Q: The site holds a proline set between two aspartates, on a loop between helices. It belongs to a response regulator with a CheY-like receiver domain and a winged-helix DNA-binding domain.

The target: MGANGPCTLLLVEDESRLRNLVAQVLKCEGYGVVEAADGREGVERFHDSGPFDLLLVDLNLPVFSGVEVCRQVRASDPDQRIMICSAAILADHERDLSLLGIGHFLTKPYRAEDLLAHIAFELAPRGRELATAPFKTRAL

The starting antibody Fv: VH: QVQLVQSGAEVKKPGASVKVSCKASGYTFTSHVVHWVRQAPGQGLEWMGRINASRGITKYAPRLQDRVTMTRDTSTSTVYMELSSLRSEDTAVYYCARNGLHGIEYWGQGTTVTVSS VL: DVVMTQSPLSLPVTLGQPASISCKSSQSVESDLLSKFLNWFQQRPGQSPRRLIYEASNRDSGVPDRFSGSGSGTDFTLKISRVEAEDVGVYYCMQNLLSYSTFGQGTRLEIK

Structure prediction before any mutation:
């Protein structure tokens, strides 16, 4: 089938029951999944178990916050796709994450089908037009 | 442990092109971004652009985007910077540099490029 | 494009005396929830640059404690409490907001 079948995801979620459930949903869909239970593990797994096609990051994490995970990941790979999955997404979170180029959010609670649809959207191949957003923005 | 070893010095004429290589070791090549920074004699550091080693995606400084091309070869853990239509003001030391957690952290030894008529 | 402006550009200092270098950015290089996107580098004569300070105030590994950084928003300072002979070189500030880097002009520190 398509290229999305062998995609590998990093799931950074501190709540163990949710993390296990989400990981199983993703594995059943055919994704490779690496799990991290806190922000420090998230950054460690990003470096030692990658590469990843998409990171799924909760903002409320112990050790490193999800915003800090995103900052460290962007410092190493400014092109890494990241999706935020969180119960509370405040305007300050959105502003600071936009400074890292992160704008794809999924608010908890969500249904498995919605999670999968958001992941598929984020993993969809981006054409030259999307990849040249800075040039397109400058032309405006 | 992290090492960035660059190709040797080059002498070029105006209008030619130069391609500088930077071989990385001591880390997972595809997990980090490599930058190119140059320094004309007696002058400061000028950021030229960067390449994502895993994805091949580049971003260039606007002043140079029409003349610079960055590529990489994952099988040899090497990045390349090519600068075309050389001018005397392109005489400089060219550095590759790898991002760490907080921006540029590790630097190559530099490659001197001299452009003279 | 974020412009970084250093002062002074030339800094003669007597051994053992303090030195202070200013860096100003054309726009803020910090955020409310994130850290500061401001680093300091040292380039000794004939050498590649070496990072001294990251996120405005954190010393890199192996950097002596006589080096300190401070500042916020658009105004940042690197201080050397007691200049030693090996501190001769050029010092650069750098911003790395949005994975796009720009450097200040450099400050040449010399022993007088």
């Amino acid at each position: 089938m398509g290229a999305n079948g062998p995609c590998t995801l990093l799931l950074v979620e501190d709540e163990s029951r949710l993390r296990n459930l989400v990981a199983q949903v993703l594995k059943c869909e055919g994704y490779g999944v690496v799990e991290a239970a806190d922000g420090r593990e998230g950054v460690e797994r990003f470096h030692d178990s990658g590469p990843f096609d998409l990171l799924l990051v909760d903002l409320n994490l112990p050790v490193f916050s999800g915003v800090e995970v995103c900052r460290q990941v962007r410092a190493s790979d400014p092109d890494q796709r990241i999706m935020i999955c969180s119960a509370a997404i405040l305007a300050d979170h959105e502003r600071d994450l936009s400074l890292l180029g992160i704008g794809h959010f999924l608010t908890k609670p969500y249904r498995a089908e919605d999670l999968l649809a958001h992941i598929a959207f984020e993993l969809a191949p981006r054409g030259r037009e999307l990849a040249t957003a800075p040039f397109k923005t400058r032309a405006l | 442990q992290v090492q960035l070893v660059q190709s040797g010095a080059e002498v070029k004429k105006p209008g030619a092109s130069v391609k500088v290589s930077c071989k990385a070791s001591g880390y997972t090549f595809t997990s980090h971004v490599v930058h190119w920074v140059r320094q004309a004699p007696g002058q400061g550091l000028e950021w030229m652009g960067r390449i994502n080693a895993s994805r091949g995606i580049t971003k260039y400084a606007p002043r140079l985007q029409d003349r610079v091309t960055m590529t990489r070869d994952t099988s040899t853990s090497t990045v390349y910077m090519e600068l075309s239509s050389l001018r005397s003001e392109d005489t400089a030391v060219y550095y590759c540099a790898r991002n760490g957690l907080h921006g540029i952290e590790y630097w190559g030894q530099g490659t001197t490029v001299t452009v003279s008529s | 494009d974020v412009v970084m402006t250093q002062s002074p550009l030339s800094l003669p200092v007597t051994l053992g005396q303090p030195a202070s270098i200013s860096c100003k950015s054309s726009q803020s290089v910090e955020s409310d929830l994130l850290s500061k996107f401001l680093n300091w580098f040292q380039q000794r004569p004939g050498q590649s640059p070496r990072r001294l300070i990251y996120e405005a105030s954190n010393r890199d590994s192996g950097v002596p404690d006589r080096f300190s950084g401070s500042g916020s928003g658009t105004d940042f300072t690197l201080k050397i409490s007691r200049v030693e002979a090996e501190d001769v070189g050029v010092y650069y500030c750098m911003q790395n907001l949005l994975s796009y880097s720009t450097f200040g002009q450099g400050t040449r520190l010399e022993i007088k």

How should I read the designs?

A: Every structure and binding effect here is computed, and none is measured. HC and LC mark the antibody's heavy and light chains, each numbered sequentially.

Q: Classify the effect of L to P at HC position 101 on affinity: enhancing, neutral, or detrimental?

A: Detrimental, by prediction. HC L101 in CDR-H3 rests against target Q72, while the variant has no reliable pose. Proline may restrict the loop's backbone unfavorably.

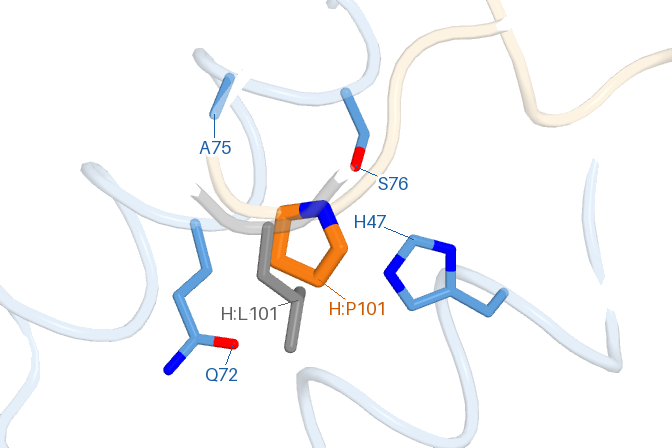
L to P at HC position 101, with the old side chain gray, the new one orange, and target H47, Q72, A75 and S76 blue. Only one of the repeated predictions is pictured each time, with dashes for its possible hydrogen bonds; some don't hold up in repeat predictions, and the text doesn't count them.

Q: Is the design with L to W at LC position 33 a poorer binder than the parent sequence?

A: Yes, it is predicted to be far poorer. LC L33 in CDR-L1 lies against target H93 and D96, and its backbone hydrogen-bonds to the latter. With tryptophan the placement is uncertain, perhaps because the ring is too bulky.

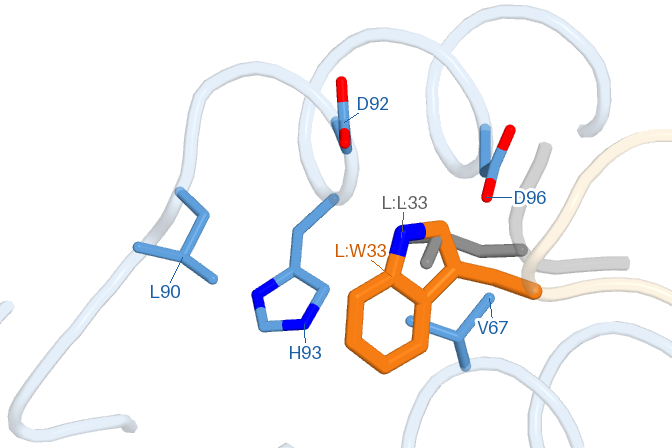
L to W at LC position 33, with target H93 and D96.

Q: What happens to binding when the antibody carries N to S at HC position 52?

A: Modelled binding deteriorates sharply. HC N52 in CDR-H2 hydrogen-bonds to both loop aspartates, target D77 and D79. Serine gives no dependable pose and is probably too short to bridge them.

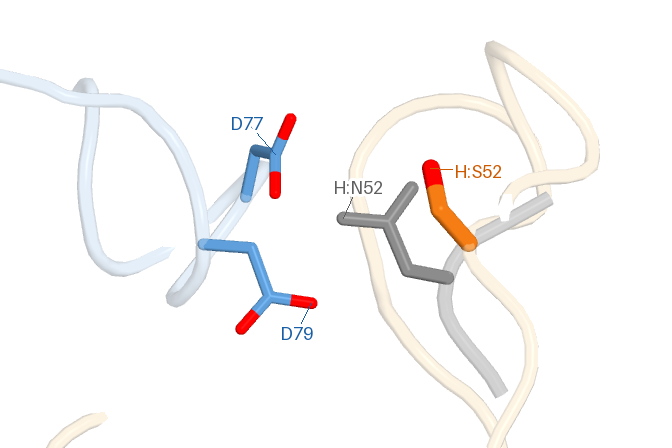
N to S at HC position 52, with target D77 and D79.

Q: What happens to binding with R to T at HC position 50?

A: It is expected to go far down. HC R50 in CDR-H2 leans on target P78 and forms a salt bridge with target D79. Threonine lacks both reach and charge, which may be why no clear pose emerges.

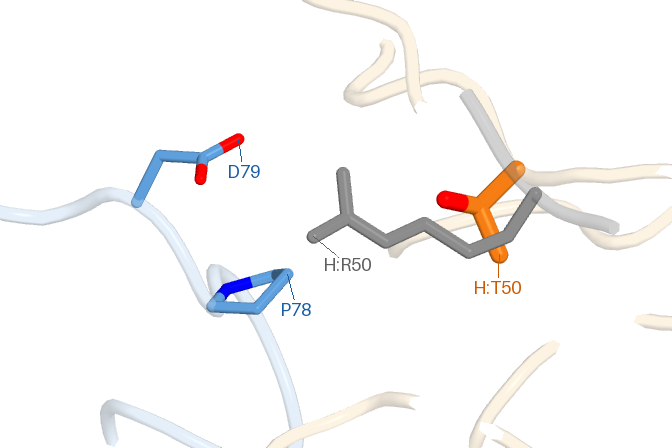
R to T at HC position 50, with target P78 and D79.

Q: Tell me whether I to N at HC position 57 leaves binding better or worse.

A: Much worse, as computed. HC I57 in CDR-H2 sits against target D79, and the variant cannot be placed with confidence. Isoleucine may shelter the polar bonds around that aspartate in a way asparagine cannot.

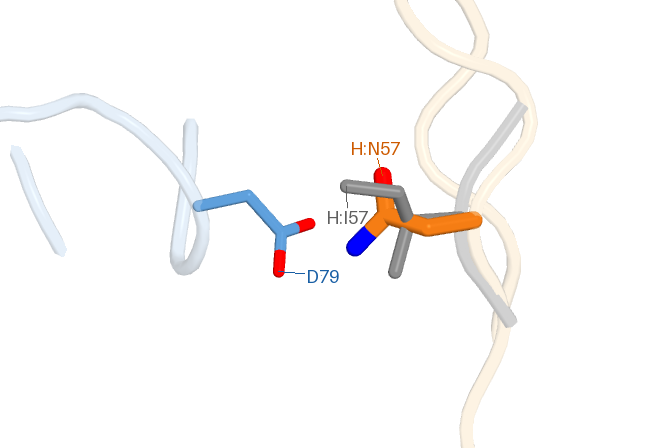
I to N at HC position 57, laid onto the parent's pose beside target D79.

Q: How would you classify R to K at HC position 55?

A: Detrimental to predicted affinity. HC R55 in CDR-H2 pairs with target D77 and touches target D79. Lysine keeps the charge yet leaves the pose unresolved, suggesting that arginine's broad hydrogen-bonding tip matters.

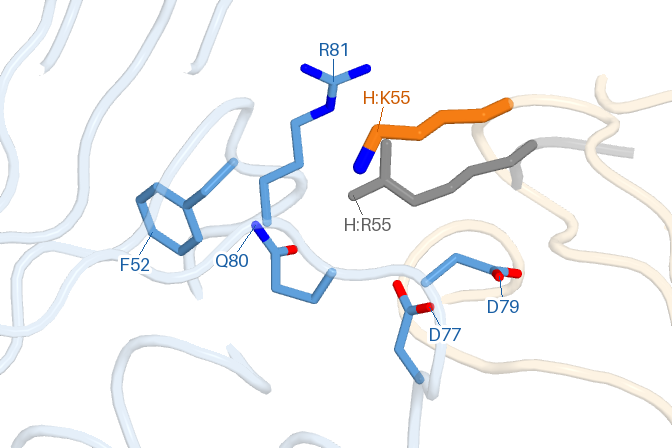
R to K at HC position 55, with target F52, D77, D79 and Q80.

Q: Does H to Y at HC position 32 make a poorer binder?

A: No, a roughly equivalent one in the predictions. HC H32 in CDR-H1 grazes target S76, and tyrosine also brushes target H47, apparently too lightly to matter. The HC L101 backbone gains a hydrogen bond to target R71. The parent sequence is still the starting one.

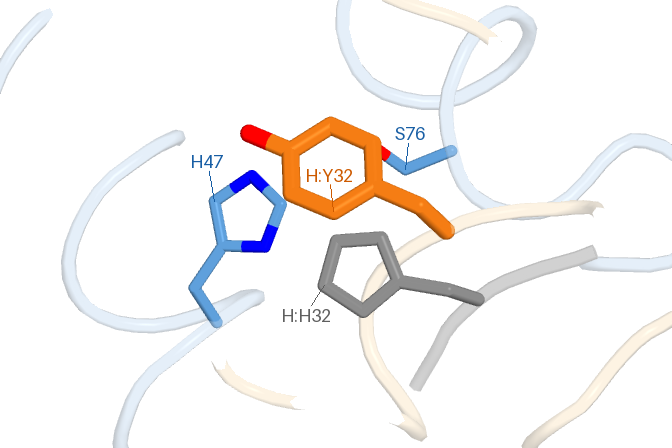
H to Y at HC position 32, with target H47 and S76.

Q: What happens when the antibody carries D to T at LC position 32?

A: Predicted binding improves, and this becomes the parent sequence. LC D32 in CDR-L1 sits near the like charge of target D92. Threonine removes that charge and makes a backbone hydrogen bond with target D96. The bond from HC L101 to target R71 appears again, but it also accompanies the neutral tyrosine mutation, so relief of repulsion and the local bond are likelier causes.

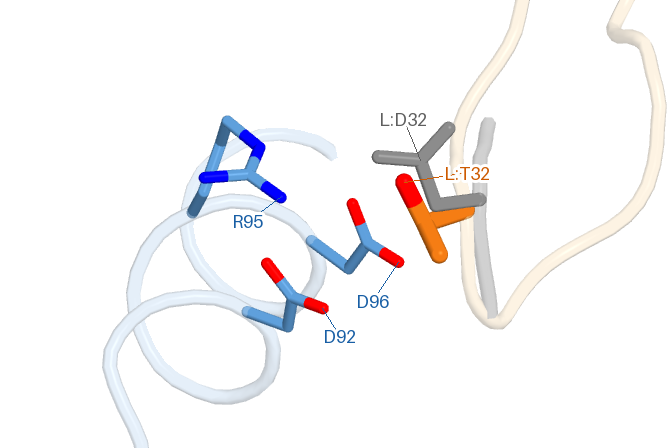
D to T at LC position 32, with target D92, R95 and D96.

Q: What happens to binding with L to T at LC position 98?

A: It is predicted to drop steeply. LC L98 in CDR-L3 nestles against target L99 and L100. The smaller, more polar threonine yields no trustworthy pose, presumably because it covers this hydrophobic patch poorly.

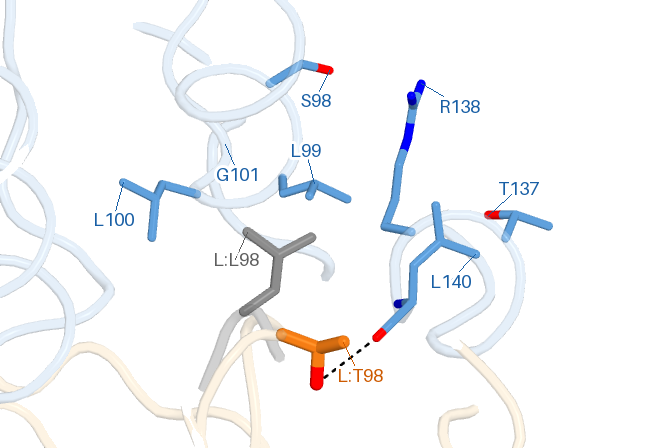
L to T at LC position 98, with target L99 and L100.

Q: Does Y to V at LC position 100 leave binding better or worse than the parent sequence?

A: Better, as modelled, and the mutation is carried forward. Neither residue at this CDR-L3 position keeps a steady contact with the target, so the contacts do not explain the gain.

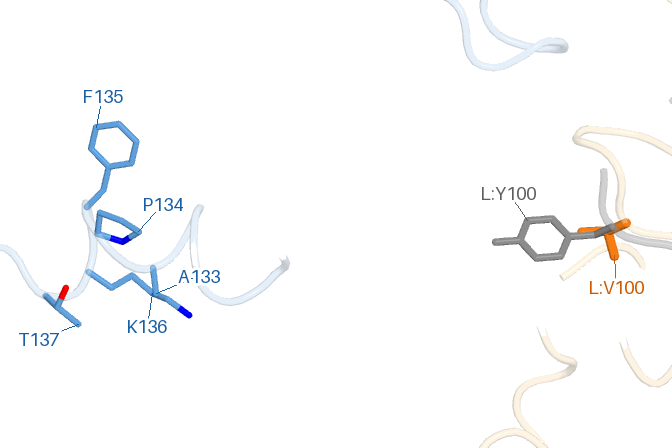
Y to V at LC position 100, with target A133 through T137.

Q: Is L to K at LC position 34 enhancing, neutral, or detrimental?

A: Strongly detrimental to computed affinity. LC L34 in CDR-L1 tucks among target V67, R71, D96 and L100. With lysine the pose is in doubt, plausibly because a positive charge enters a partly hydrophobic spot beside an arginine.

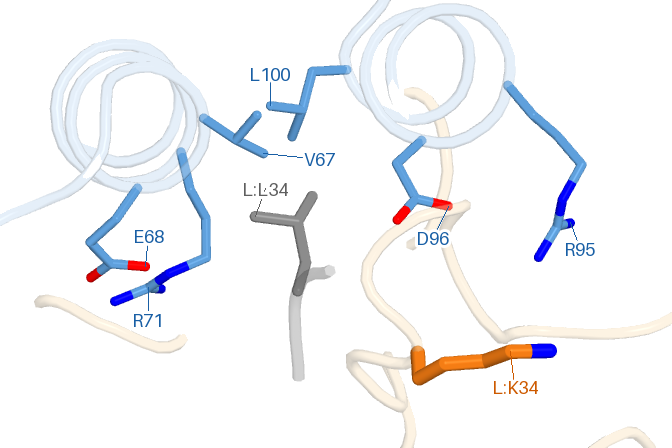
L to K at LC position 34, laid onto the parent's pose with target V67, R71, D96 and L100.

Q: Is the design with G to V at HC position 100 a poorer binder?

A: Yes, far poorer by prediction. HC G100 in CDR-H3 only skims target A75, yet valine leaves no convincing pose. The loop may need glycine's small size or backbone freedom.

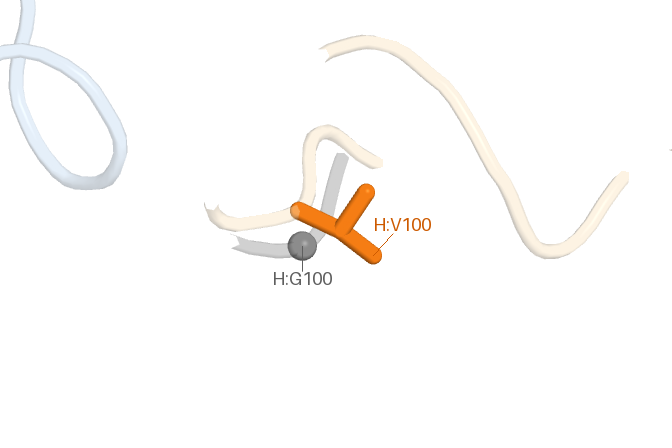
G to V at HC position 100, with no target residue near enough to draw.

Q: What happens when the antibody carries R to K at HC position 50?

A: Binding is expected to deteriorate greatly. Arginine's contacts with target P78 and D79 give way to an uncertain pose. Since lysine and threonine both fare badly, charge alone seems insufficient, and the flat guanidinium group may be what fits.

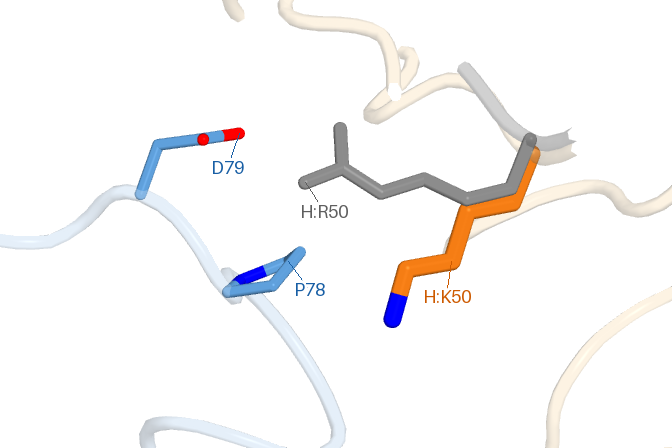
R to K at HC position 50, laid onto the parent's pose with target P78 and D79.

Q: What happens to binding with L to R at HC position 101?

A: It is predicted to go up, giving a new parent sequence. Leucine touches target Q72 and bonds through its backbone to target R71. Arginine instead lies against target H47 and forms a salt bridge with target E44, a plausible source of the gain.

The pose also shifts. HC V33 meets target D77, while HC N99 and HC G103 hydrogen-bond to the backbones of target S76 and A75, respectively. HC N52 loses its bond to target D79, and HC R55 its packing against target D77.

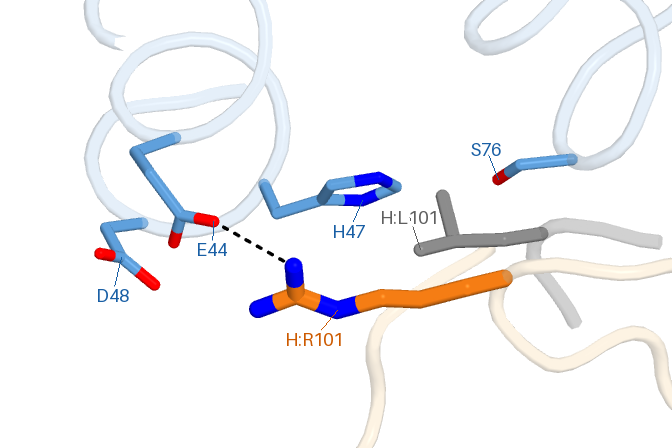
L to R at HC position 101, with the old binder laid onto the new pose beside target E44, H47, D48 and S76.

Q: Which design ranks best overall?

A: The one combining D to T at LC position 32, Y to V at LC position 100 and L to R at HC position 101. It has a confident modelled interface and is predicted to bind far better than the start.

Its sequence: VH: QVQLVQSGAEVKKPGASVKVSCKASGYTFTSHVVHWVRQAPGQGLEWMGRINASRGITKYAPRLQDRVTMTRDTSTSTVYMELSSLRSEDTAVYYCARNGRHGIEYWGQGTTVTVSS VL: DVVMTQSPLSLPVTLGQPASISCKSSQSVESTLLSKFLNWFQQRPGQSPRRLIYEASNRDSGVPDRFSGSGSGTDFTLKISRVEAEDVGVYYCMQNLLSVSTFGQGTRLEIK

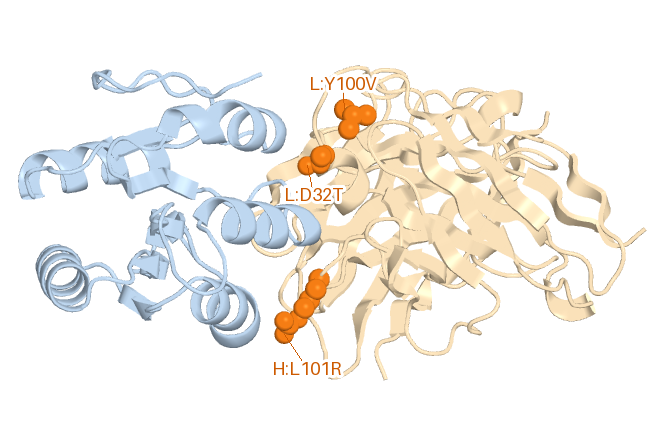
The final complex, with the target pale blue, the binder pale orange and the mutated side chains as orange spheres.

Q: What does this target want from a binder?

A: At the target's D77 to D79 loop, the predictions favor HC R50 and HC R55 for salt bridges, HC N52 for hydrogen bonding and HC I57 for packing. On the helices they favor complementary charges, with HC R101 facing target E44. The best design also pairs LC E55 with target R71, while LC L33 and LC F37 cover the patch around target L100.

They also favor leucine at LC positions 34 and 98, although neither is among the final pose's contacts, along with LC T32, LC V100 and HC G100. They disfavor lysine in place of the CDR-H2 arginines, an acid near target D92, tryptophan at LC position 33 and proline at HC position 101.